The target was the proteic killer suppression protein from Actinomycetes.

Target sequence: MHVEYDSNDLERLCTDEKEMKRERSDLVKKLPLRIKALEEAQSVSHLKEHDPLGHWHQLTGDWEGHWAGSVSKNHRIIIRPEGVARDALGEAVFVTVVEAGYDYH

Starting nanobody, numbered sequentially: DVQLVESGGGLVQAGGSLRLSCAASGFTFSDYIMYWGRQAPGKGREWVSGILKKGDKSAYASSVKGRFTISRDNAKNTLYLQMNNLKPEDTALYYCARPNTRRPGDDYWGQGTQVTVSS

All structures and effects on binding described here were computed, not measured.

The first round made the mutation D106->E in the binder's CDR3, where the aspartate had only grazed target R86. Introduced into this binder, it was a predicted setback for binding, and the starting design remained the incumbent. The variant could not be placed reliably on the target, and so faint an original contact did not explain the loss.

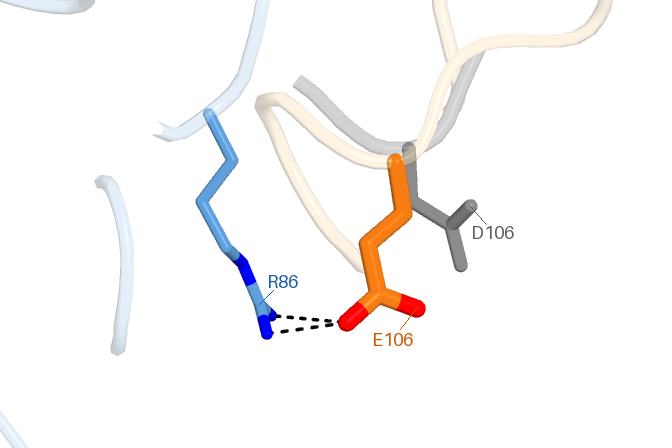
D106->E near target R86, with the old side chain gray, the new one orange and target residues blue. Each close-up shows one of several predicted models, with close polar atoms joined by dashes; the description keeps to bonds found in a majority of the models.

Next came S58->H in CDR2, at a serine that brushed target H2. When assessed, the binder was predicted to perform like the incumbent, which stayed. The histidine skimmed target H2 and F94, probably too lightly to matter.

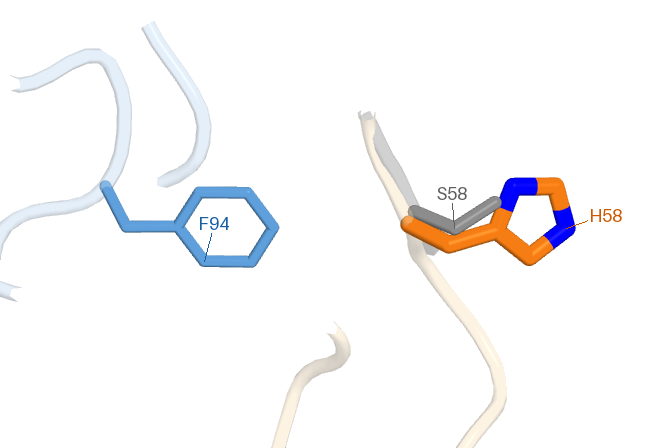
S58->H beside target F94.

I33->N replaced a CDR1 isoleucine that packed against target E82 and F94. With this mutation, engagement with the target was expected to be impaired, and it was dropped. No dependable pose emerged. A polar amide was probably a poor substitute for a hydrocarbon side chain against the phenylalanine ring.

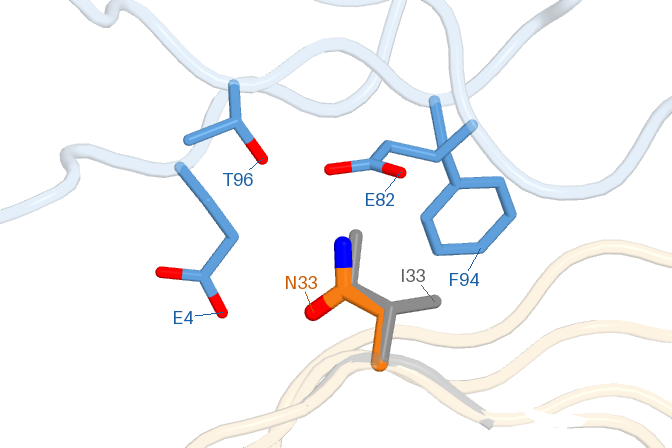
I33->N laid onto the incumbent's pose, with target E4, E82, F94 and T96.

K57->M changed a CDR2 lysine that had no consistent target contact. Modelling suggested poorer binding, so the lysine stayed. The variant's placement was uncertain, and the contacts offered no explanation, though losing a positive charge may have mattered near this acidic surface.

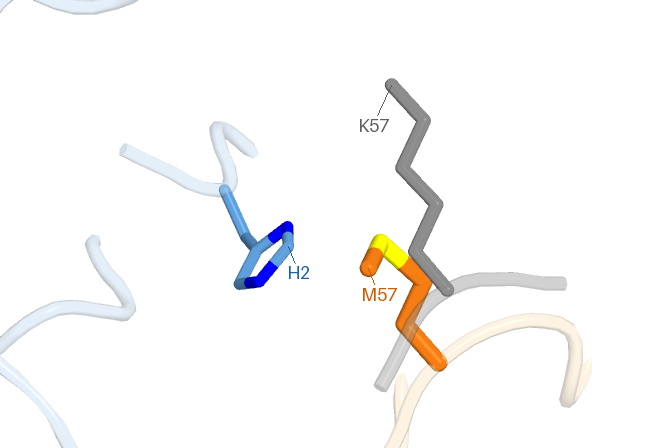
K57->M near target H2.

The next round paired Y35->L in CDR1 with K54->R in CDR2. The tyrosine had rested on target G83, while the lysine had no regular partner. Predicted binding rose, and the double mutant became the incumbent. L35 still rested on target G83, R54 found no lasting contact, and binder G105 lost its backbone hydrogen bond to target R86. These contacts did not account for the gain, and neither mutation could be credited alone.

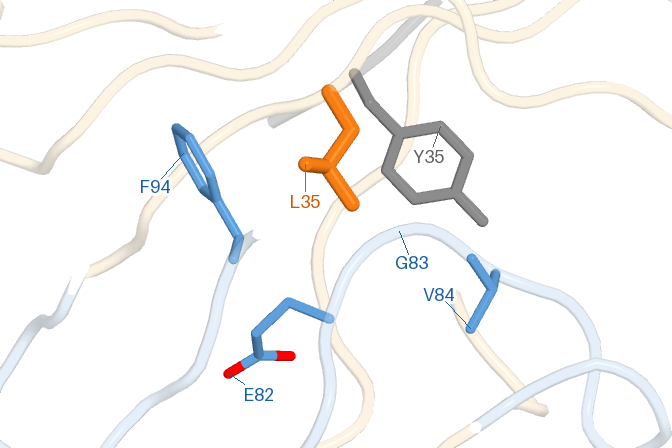
Y35->L among target E82, G83, V84 and F94.

R103->Q and P104->D came together in CDR3. The arginine had sat near the like charge of target R86, and the proline had nestled against target G65, H66, R80 and L89. The predicted interface was far worse than the incumbent's, and both were discarded. No convincing pose was found. Losing the proline's packing and rigidity plausibly outweighed any relief of repulsion, although the two effects were not separated.

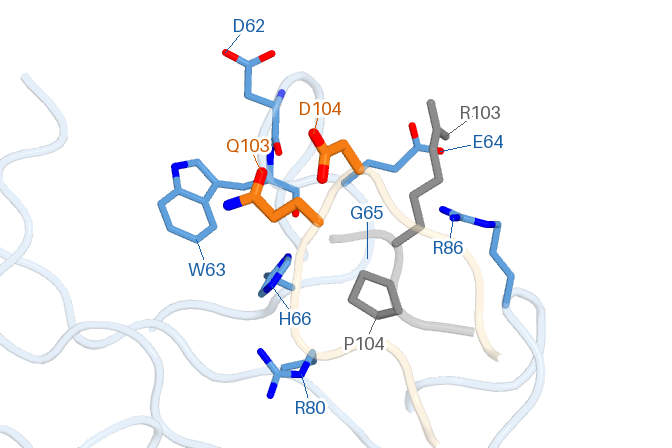
R103->Q and P104->D laid onto the incumbent's pose, with target residues including G65, H66, R80 and R86.

L52->M in CDR2 was combined with T101->S in CDR3, at residues that had leaned on target F94 and R80, respectively. The pair was a computed setback for binding and was not kept. M52 reached target H2, V3, E4 and F94, whereas S101 only grazed target H66 and R80. Looser packing at 101 may have been the cost, or the methionine's wider reach may itself have been unhelpful.

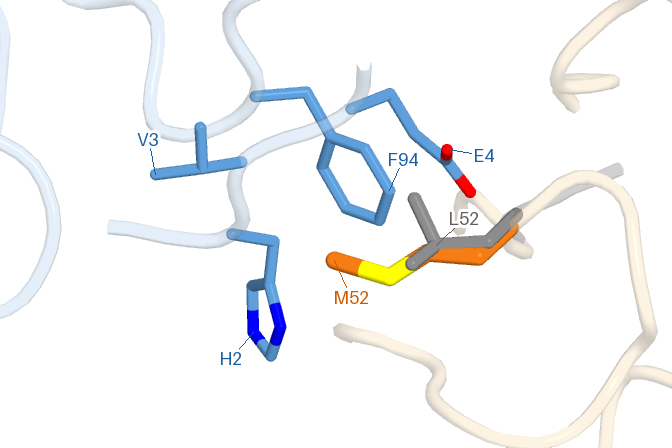
L52->M with target H2, V3, E4 and F94.

Another round joined G50->Y, at a CDR2 glycine just touching target F94, with R103->Q, at the arginine near target R86. The binder was predicted to underperform the incumbent by a wide margin and was set aside. It had no reliable pose. The tyrosine may have lacked room, but R103->Q, never tested alone, could also have contributed.

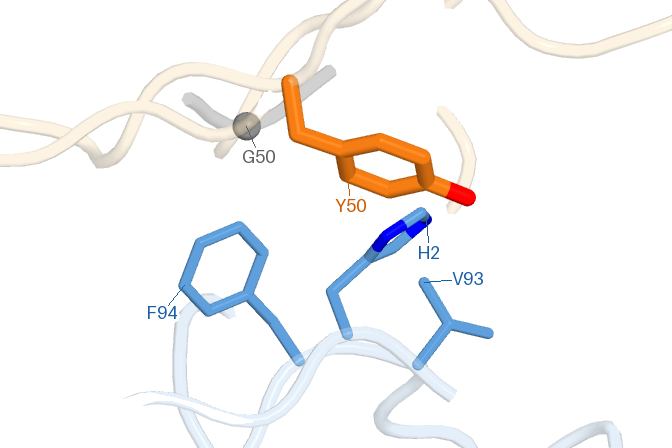
G50->Y with target H2, V93 and F94.

I33->T returned to the CDR1 isoleucine, which now lay against target E4, E82 and F94. With threonine there, engagement was expected to be severely impaired, so isoleucine stayed. The complex could not be modelled with confidence. Threonine is branched like isoleucine but smaller and more polar, suggesting that nonpolar bulk mattered here.

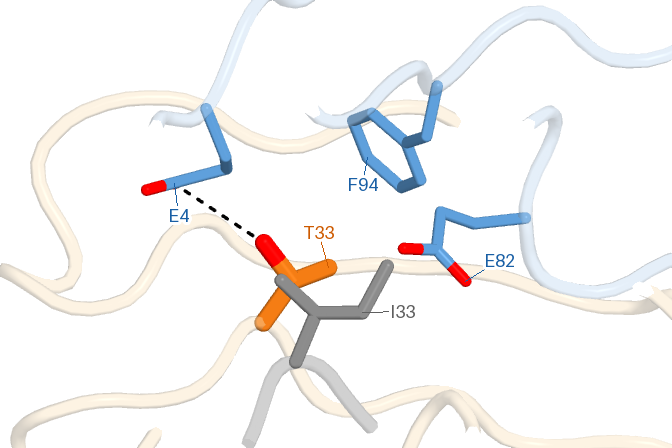
I33->T with target E4, E82 and F94.

G50->K altered only the binder glycine that skimmed target F94. Modelling suggested much poorer binding, and the incumbent stood. No trustworthy pose resulted. As with tyrosine, the likely trouble was a large side chain in a space suited to glycine.

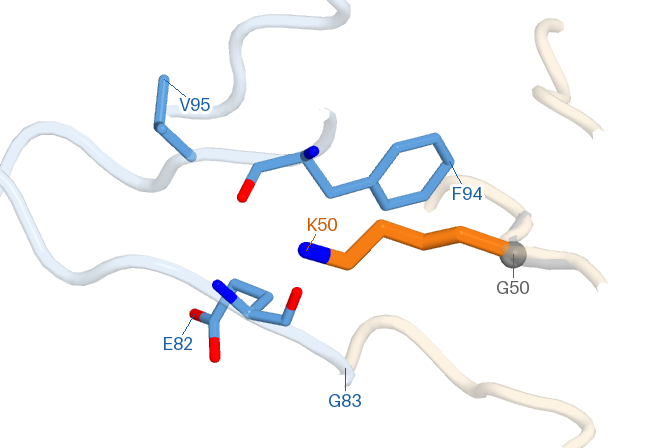
G50->K laid onto the incumbent's pose, with target E82, G83, F94 and V95.

I51->F and S58->N were then tried in CDR2. The isoleucine had lightly touched target F94, and the serine's backbone had hydrogen-bonded to target H2. Predicted binding dropped sharply, and neither was retained. The variant's position on the target was unresolved. Since position 58 had earlier tolerated histidine, the bulky phenylalanine was the likelier cause, though this remained unproven.

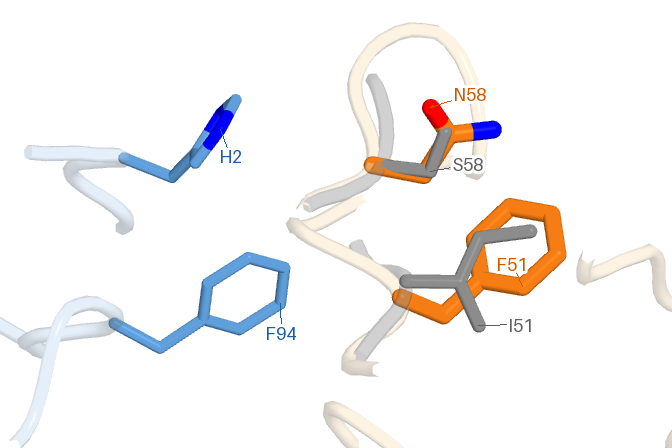
I51->F and S58->N laid onto the incumbent's pose, with target H2 and F94.

L52->S shortened the CDR2 leucine that rested on target F94. The interface was predicted to be better than the incumbent's, and the mutation was carried forward. S52 merely brushed target E4, but contacts shifted elsewhere. Binder K57 gained packing against target H2 and a salt bridge to target E11, and the backbone of binder P104 hydrogen-bonded to target R86. Binder K53 lost its packing against target E4 and its bond to the backbone of target Y5. A smaller residue may have let the binder settle into a more favorable position.

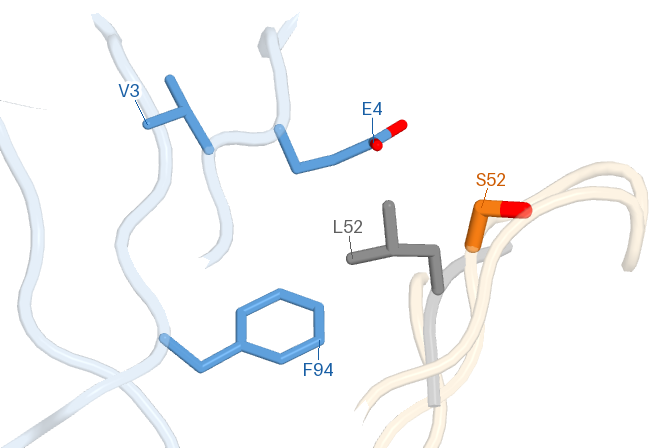
L52->S with target V3, E4 and F94.

I33->L was paired with the reversion L35->Y in CDR1. I33 had packed against target E4, E82 and F94, while L35 by now scarcely reached target G83. Together they were a predicted setback and were rejected. L33 held target E82 and F94 but not E4, and Y35 lay against target G83. Binder R54 gained a salt bridge to target E11, while binder P104 lost its bond to target R86. Isoleucine's shape may have fitted better, but the reversion could equally have been responsible.

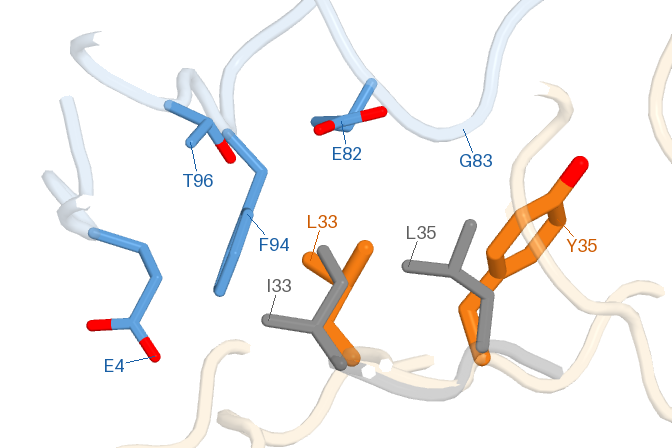
I33->L and L35->Y with target E4, E82, G83, F94 and T96.

G105->A added a methyl group to a CDR3 glycine in light contact with target V84, A85, R86 and L89. On assessment, the binder was predicted to fall far short of the incumbent, so glycine remained. No clear pose emerged. The loop probably needed either glycine's backbone freedom or its close approach to the target.

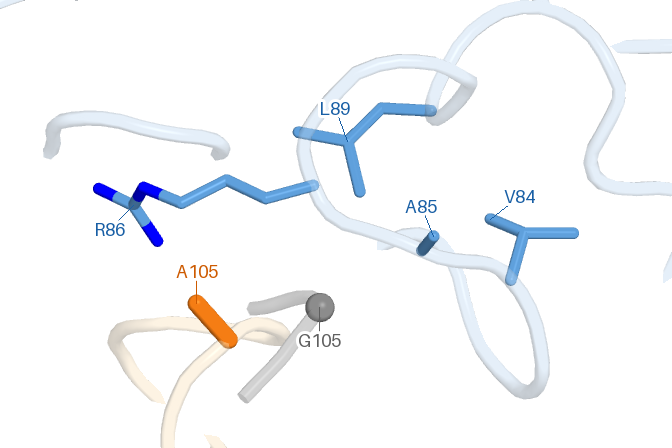
G105->A laid onto the incumbent's pose, with target V84, A85, R86 and L89.

T101->P replaced the CDR3 threonine that leaned on target R80. Engagement was expected to be impaired, and the mutation was left behind. Like serine before it, proline only grazed target H66 and R80, suggesting that threonine's fit against the arginine was worth keeping.

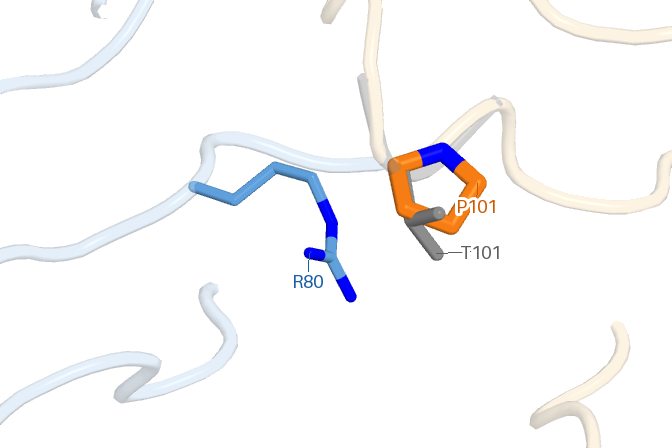
T101->P beside target R80.

K53->R changed a CDR2 lysine that hydrogen-bonded to the backbone of target D6. Modelling suggested far better binding, and this variant became the incumbent. On the target, the new arginine hydrogen-bonded to N8 and the backbone of Y5, packed against S7 and formed a salt bridge with E11. Its broad guanidinium group likely engaged several partners at once in a way that lysine's single amine could not.

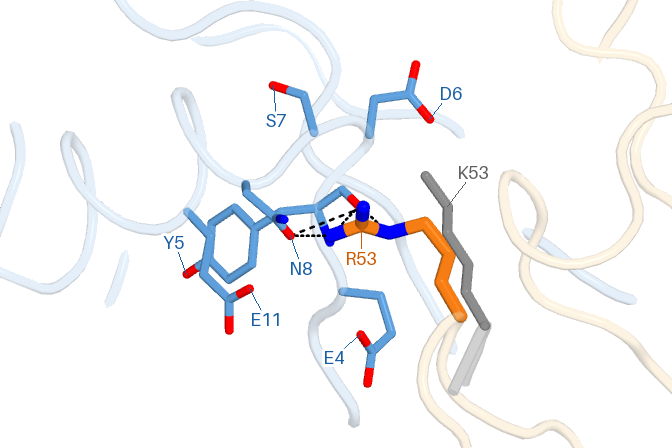
K53->R with target E4, Y5, D6, S7, N8 and E11.

The best design overall carried Y35->L, L52->S, K53->R and K54->R. Its interface was modelled with confidence, and it was predicted to bind far better than the starting nanobody.

Final sequence: DVQLVESGGGLVQAGGSLRLSCAASGFTFSDYIMLWGRQAPGKGREWVSGISRRGDKSAYASSVKGRFTISRDNAKNTLYLQMNNLKPEDTALYYCARPNTRRPGDDYWGQGTQVTVSS

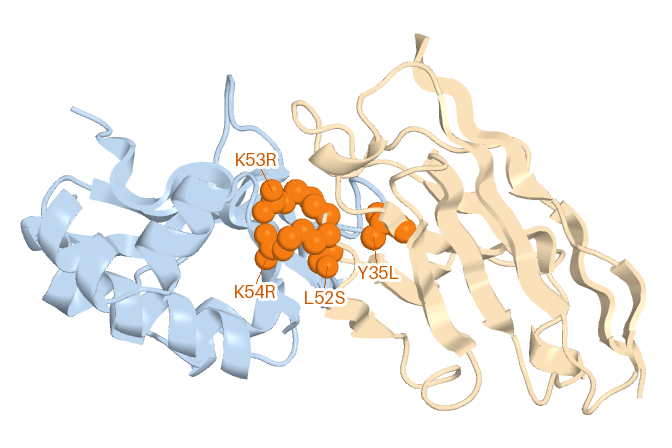
The final complex, with the target pale blue, the binder pale orange and side chains that differ from the start as orange spheres.

For this target, the predictions favored positively charged hydrogen-bond donors in CDR2, above all arginine at 53, with binder R54 reaching target N8 and binder K57 pairing with target E11. They also favored nonpolar packing around target F94, supplied by binder I33, W47 and A59, alongside a small serine at 52. Leucine at 35 was favored only in combination with R54. In CDR3, P99 lay against target E82, T101 against target R80, and P104 against target G65, H66, R80 and L89.

The predictions disfavored polar residues at binder position 33, large side chains at 50, and replacement of T101 or G105. K57->M, D106->E and the pairs containing P104->D or I51->F also lowered predicted binding. The favored binder kept its glycines and packed core, and offered arginine to the polar patch around target N8 and E11.